The target is an acyl dehydratase from Alphaproteobacteria.

Target sequence: MADGRIMKYSDIYFEDFEVGRVFETDSREITSEDIIEFGKDFAPLPYHTDPEAAKDYMFGELVAAGFHTCSISFGLFIRAGIFDDCAMGSPGFNKLRWKKPVRPGDVLKVAATVKEASPARDENGRNLVSLTFVTTNQNDEEVLEMETRHFVRSRPT

Starting minibinder sequence: GSAMVLMMMPDAQESYEDMQKVLAVVLKDLKKAKEEGAPEEVIARIQQNAQNVLKRLAKIKAYYAKLAKEYPVALAEDAEEAKKQ

Predicted complex (target, then binder):
Amino acid sequence: MADGRIMKYSDIYFEDFEVGRVFETDSREITSEDIIEFGKDFAPLPYHTDPEAAKDYMFGELVAAGFHTCSISFGLFIRAGIFDDCAMGSPGFNKLRWKKPVRPGDVLKVAATVKEASPARDENGRNLVSLTFVTTNQNDEEVLEMETRHFVRSRPT
Amino acid sequence: GSAMVLMMMPDAQESYEDMQKVLAVVLKDLKKAKEEGAPEEVIARIQQNAQNVLKRLAKIKAYYAKLAKEYPVALAEDAEEAKKQ
């Protein structure tokens, strides 16, 4: 653990991804400064970068870029420690749905449910798992749902 | 508006159906564990997984009910089309 954080999970391997299990993360507040910084580099639209201009767009205020919400959500999951011992890459996402805008001051957290855990291994000893991430704000409103796919390794014998 | 609600409702239905499939797997796992005489702590863990999924299903259902209450014209149109199918 590089920064001395106490992680919520440790020693997680393929065998620990039981279908229906929920992994929960800490919360993170998202600020105007966070939104503008990400938007300038990765989604430079007025409603992601300019609070005044954002008033004239469909959300009526500054909102986070959709991919920023994805990055925050995955970061929360990683910081929880689930993938510290088992991650072996990803073949992609199955779906990604933005359900509500993320606004300055929102506090986000993730619940990741194991949707599928394939017992079949590839030639590199990797098993495929699918997770459904649900990211909620401080009002328990869902802002993001995404199905992620991950190669994970089995526990060493 | 109403168009936004209509676009979001199929997503809620898909999420619900996905979690129903997850629940079916968890309940099958629970039945198998009981039949094989698995330790009590294993059975309790699978039961907790089932409760997690049931809680998720309830939240999806509550979300759909909230959308239905806010946009009754859009839901009435959906109900009429469902009756035709």

Every structure and binding effect described here is a computational prediction, not a measurement.

Suppose L6K and Q13K are introduced into the binder's first helix, where neither old residue keeps contact with the target. What happens to binding?

Result: It is predicted to improve, and this variant becomes the template, the best design so far and the base for further mutations. Neither lysine makes a lasting target contact, so the interface does not explain the gain.

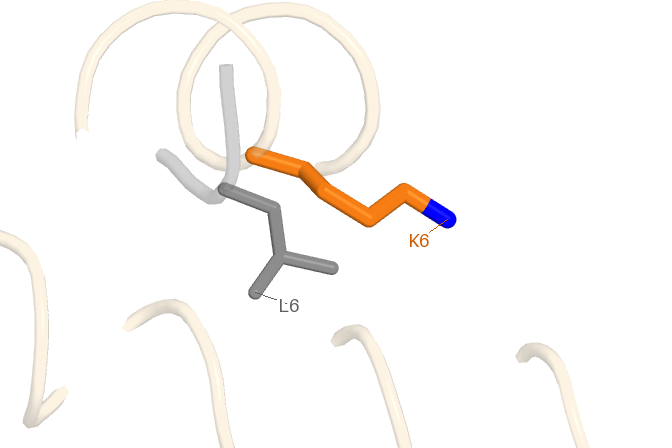
L6K has no target residue near enough to draw; close-ups show old side chains in gray, new ones in orange and target residues in blue. These views use one predicted model apiece and draw its polar contacts as dashes; the text counts only contacts that most of the models share.

Binder S15 hydrogen-bonds to target E145, and binder V25 rests against target V19. What is the net effect of S15K with V25I?

Result: A net loss in predicted binding, so the template stays. K15 forms a salt bridge with target E145 and I25 still meets target V19, but binder E14 loses its salt bridge to target R97. A long, positive side chain may disturb the neighboring charge pairs, though V25I could also contribute.

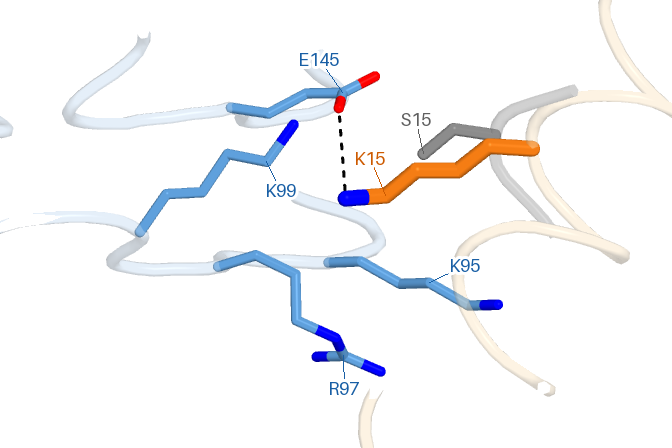
S15K beside target K95, R97, K99 and E145.

Binder D11 forms a salt bridge with target R97, binder D18 with target K95 and K115, and binder R56 with target E142 and E145. Binder N49 hydrogen-bonds to target E18. Does binding go down after D11W, D18Q, N49L and R56W?

Result: Yes, predicted binding falls sharply, and the template is kept. The variant has no reliable placement on the target. Removing complementary charges from both helices is a plausible cause, but no single mutation can be blamed.

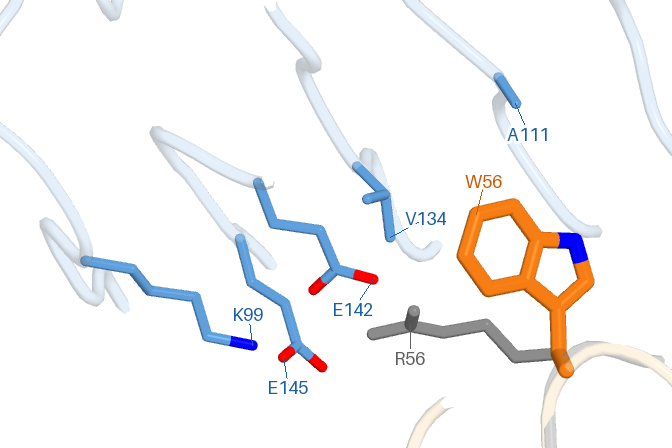
R56W, overlaid on the template's pose, with target K99, A111, V134, E142 and E145.

Binder K13 has no lasting target contact, while Y63, on the second helix, lies against target K99. Is K13Q with Y63R an upgrade?

Result: No, it is a sideways move in the prediction and is not adopted. R63 forms a salt bridge with target E142 and a hydrogen bond to the backbone of target D140. These may simply compensate for the lost tyrosine contact.

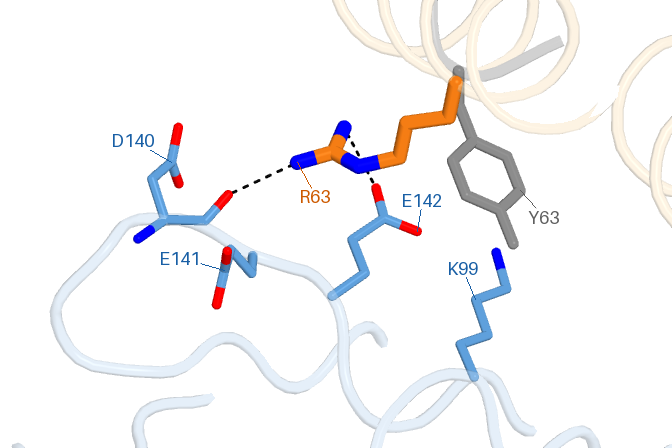
Y63R with target K99, D140, E141 and E142.

Suppose the second helix receives V53L, where valine grazes target G20, and Y63E, where tyrosine meets target K99. How does binding respond?

Result: It is expected to weaken, so the template stands. E63 forms a salt bridge with target K99 and L53 brushes target T113, but binder N49 loses its contact with target R21. The new charge pair may not repay the lost packing, since exposed salt bridges compete with water.

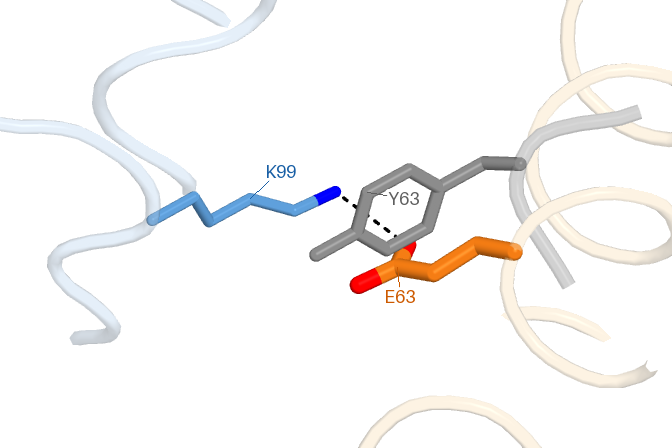
Y63E next to target K99.

What is the net effect of S15N and V53F, which replace the serine bonded to target E145 and the valine skimming target G20?

Result: A large net loss in predicted binding, and the variant is dropped. No dependable bound arrangement emerges. Phenylalanine may be too bulky for this spot, but its effect cannot be separated from that of S15N.

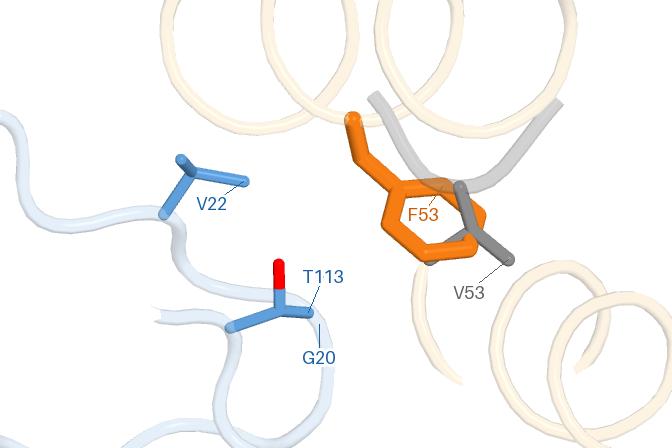
V53F near target G20, V22 and T113.

Binder E36, on the first helix, and K55, on the second, make no persistent target contacts. Does binding go down with E36A and K55Q?

Result: No, it is predicted to go up instead, and this becomes the template. Neither new residue engages the target, but binder N52 gains a hydrogen bond to the backbone of target G20. The benefit may be indirect, through a small shift in how the helices sit.

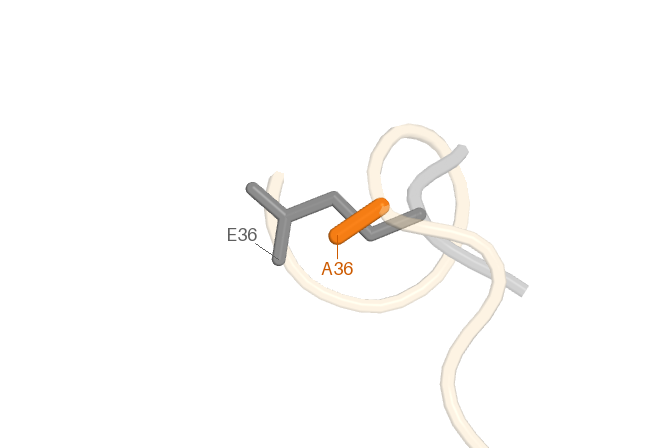
E36A, with no target residue close enough to show.

Binder D18 pairs with target K95 and K115, binder V25 touches target V19, binder R45 pairs with target E18, and binder R56 with target E142 and E145. Is combining D18I, V25L, R45K and R56N an upgrade?

Result: No, it is a steep predicted downgrade, leaving the template unchanged. The binder cannot be placed with confidence. V25L and R45K are chemically conservative, so the charges lost at 18 and 56 are likelier causes, though neither is tested alone.

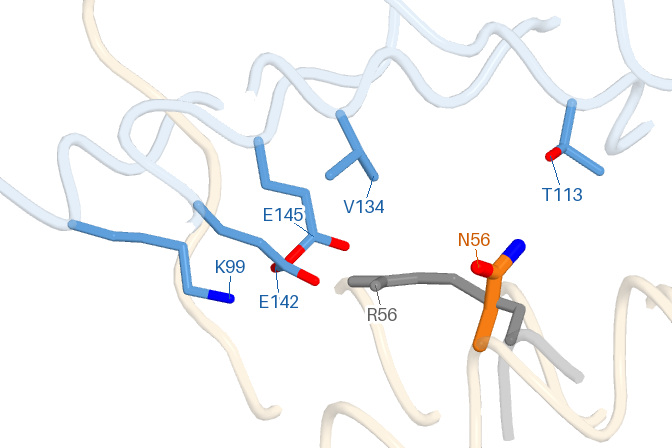
R56N, overlaid on the template's pose, with target K99, T113, V134, E142 and E145.

Binder M4 and K6 have no regular target partner, while binder S15 bonds to target E145 and binder D29 just reaches target V19. Suppose M4E, K6L, S15D and D29K are introduced. What happens?

Result: Predicted binding hardly changes, and the template stays. D15 forms salt bridges with target K95 and R97 but sits near the negative target E145, so attraction and repulsion may cancel. The other new residues hold no target contact, and binder M8 loses its packing against target K99.

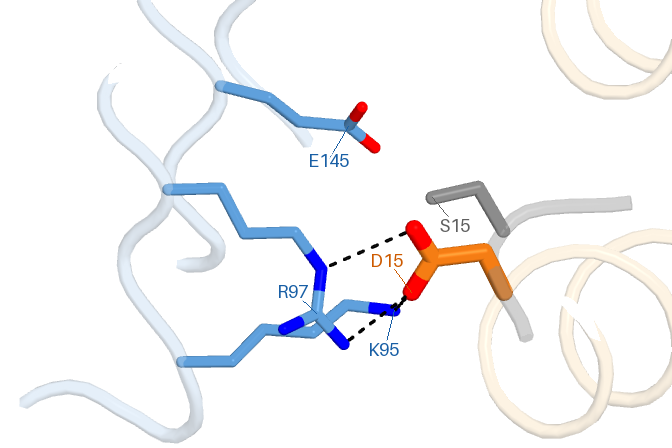
S15D among target K95, R97 and E145.

Binder N49 hydrogen-bonds to target E18 and nestles against target G20 and R21, while binder Y63 leans on target K99. What is the net effect of N49T with Y63E?

Result: A heavy net loss in modelled binding, so neither mutation is kept. No convincing complex is found. Threonine is shorter than asparagine and branches near the backbone, so it may fail to reproduce those contacts. Y63E, also present in an earlier losing variant, may share the blame.

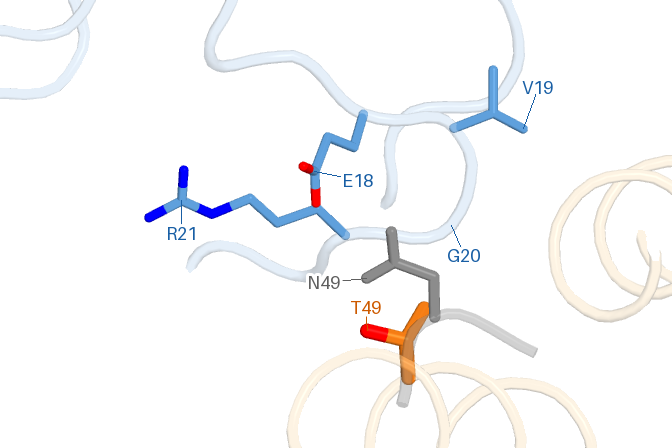
N49T beside target E18, V19, G20 and R21.

Binder D11, D18 and R56 supply salt bridges to the target, and binder N52 contacts target G20 and V22. Does binding go down after D11W, D18E, N52R and R56A?

Result: Yes, it is predicted to drop a long way, and the template holds. The binder's position becomes uncertain. Although D18E preserves its charge, tryptophan and alanine cannot replace the salt bridges at 11 and 56, and arginine may fit poorly at 52.

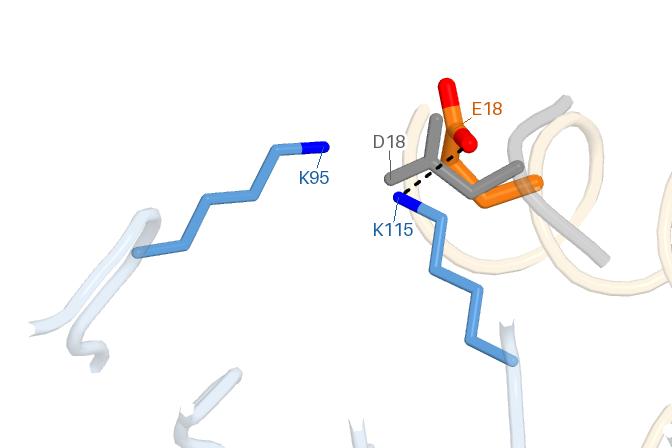
D18E with target K95 and K115.

Binder S15 bonds to target E145, while binder N52 bonds to the backbone of target G20 and sits against target V22. Is S15N with N52G an upgrade?

Result: No, it is a major downgrade in computed binding and is set aside. N15 hydrogen-bonds to target K95 and E145, and binder V53 settles against target G20. However, G52 keeps no target contact, and binder E14 loses its salt bridge to target R97. Glycine removes the side chain and tends to destabilize helices, while the larger residue at 15 may again disturb its neighbors.

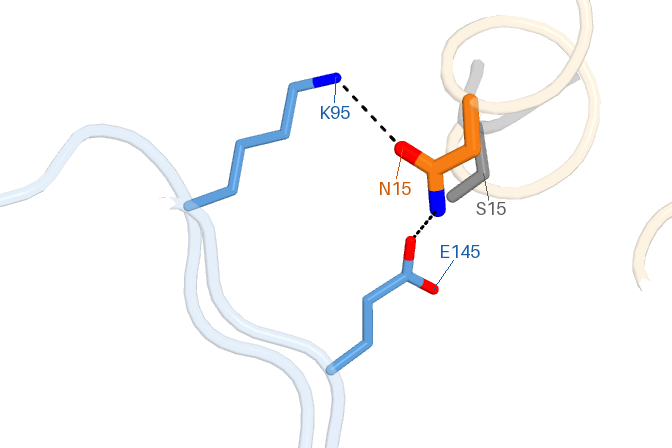
S15N with target K95 and E145.

Suppose M8Q replaces the methionine resting on target K99, and N49D replaces the asparagine bonded to target E18. What happens to binding?

Result: It is expected to weaken greatly, so the template is retained. There is no trustworthy bound structure to inspect. Aspartate resembles asparagine in shape, but it lacks the side-chain hydrogen-bond donor and would face the negative target E18, which could explain the loss.

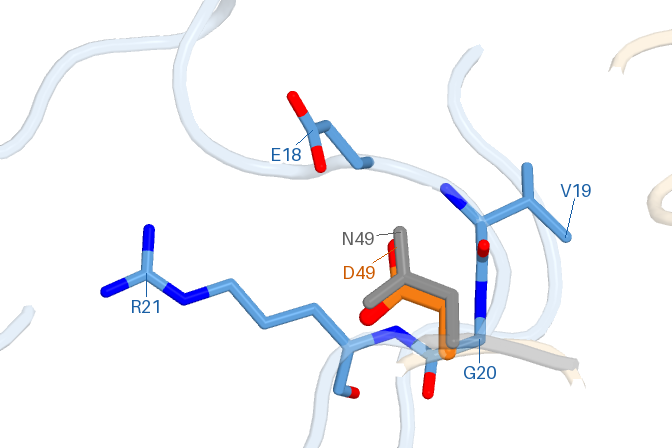
N49D, overlaid on the template's pose, with target E18, V19, G20 and R21.

Binder M4 has no stable target contact, but binder S15 bonds to target E145, binder D18 pairs with target K95 and K115, and binder R45 with target E18. What is the net effect of M4G, S15K, D18H and R45A?

Result: A large predicted net loss, and the variant is discarded. It finds no well-defined position on the target. Losing the acid at 18 and the base at 45 probably undermines charge matching, though the individual effects are unresolved.

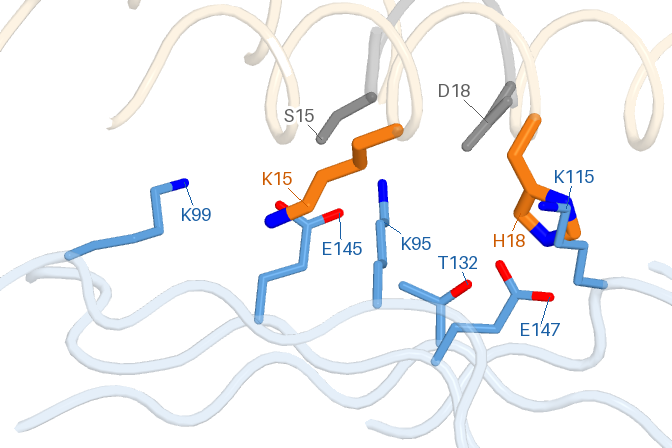
D18H and S15K, overlaid on the template's pose, with target K95, K99, K115, T132, E145 and E147.

Binder M8 lies against target K99 and binder D29 grazes target V19, while binder P10 and A50 hold no target contact. Does binding go down with M8Q, P10N, D29K and A50K?

Result: No, predicted binding rises, and this becomes the template. Q8 only brushes target K99, K29 skims target V19, and N10 and K50 have no lasting target partners, so contacts do not explain the gain. Replacing proline may steady the first helix. The presence of M8Q here also suggests that N49D was the greater problem in their earlier pairing.

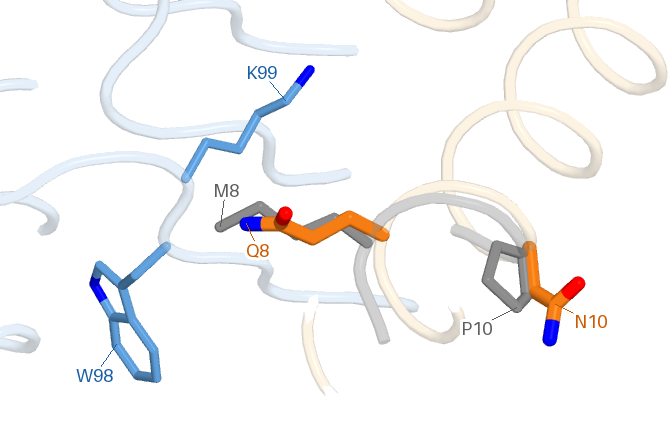
M8Q and P10N with target W98 and K99.

This variant is the best overall, with predicted binding far better than that of the starting design. It carries L6K, M8Q, P10N, Q13K, D29K, E36A, A50K and K55Q, and its interface is modelled with confidence.

Final sequence: GSAMVKMQMNDAKESYEDMQKVLAVVLKKLKKAKEAGAPEEVIARIQQNKQNVLQRLAKIKAYYAKLAKEYPVALAEDAEEAKKQ

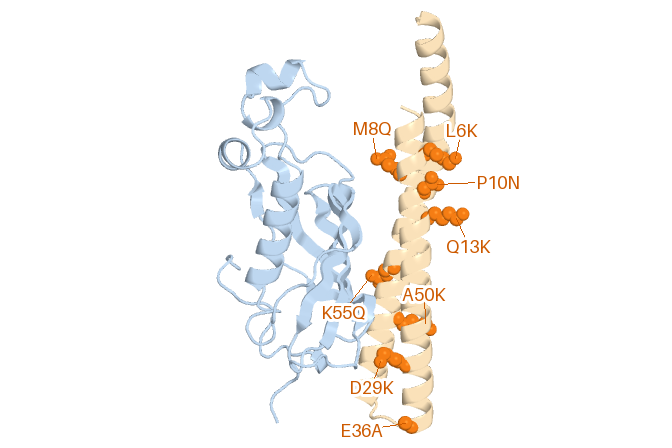
The final complex, with the target in pale blue, the binder in pale orange and side chains that differ from the start as orange spheres.

The predictions favor a binder that matches this target's charges with two helices. On the first, acidic D11, E14 and D18 meet the target's basic patch of K95, R97 and K115. Small, polar S15 hydrogen-bonds to target R97 and E145. Nonpolar side chains add packing, with binder V22 against target K115 and binder V25 and V26 against target V19.

On the second helix, the predictions favor positive side chains at 45 and 56, with R45 facing target E18 and R56 facing target E142 and E145. The neutral amides of binder N49 and N52 suit the target stretch from E18 to V22. Binder Y63 rests on target K99, and arginine appears tolerable in its place.

Judging from mutations made in combination, it seems best to avoid removing those charges, replacing either asparagine, putting lysine or asparagine at 15, enlarging 53 or placing glutamate at 63. Every predicted gain comes from a variant that preserves the central contacts and changes residues at the edge of the interface or away from it.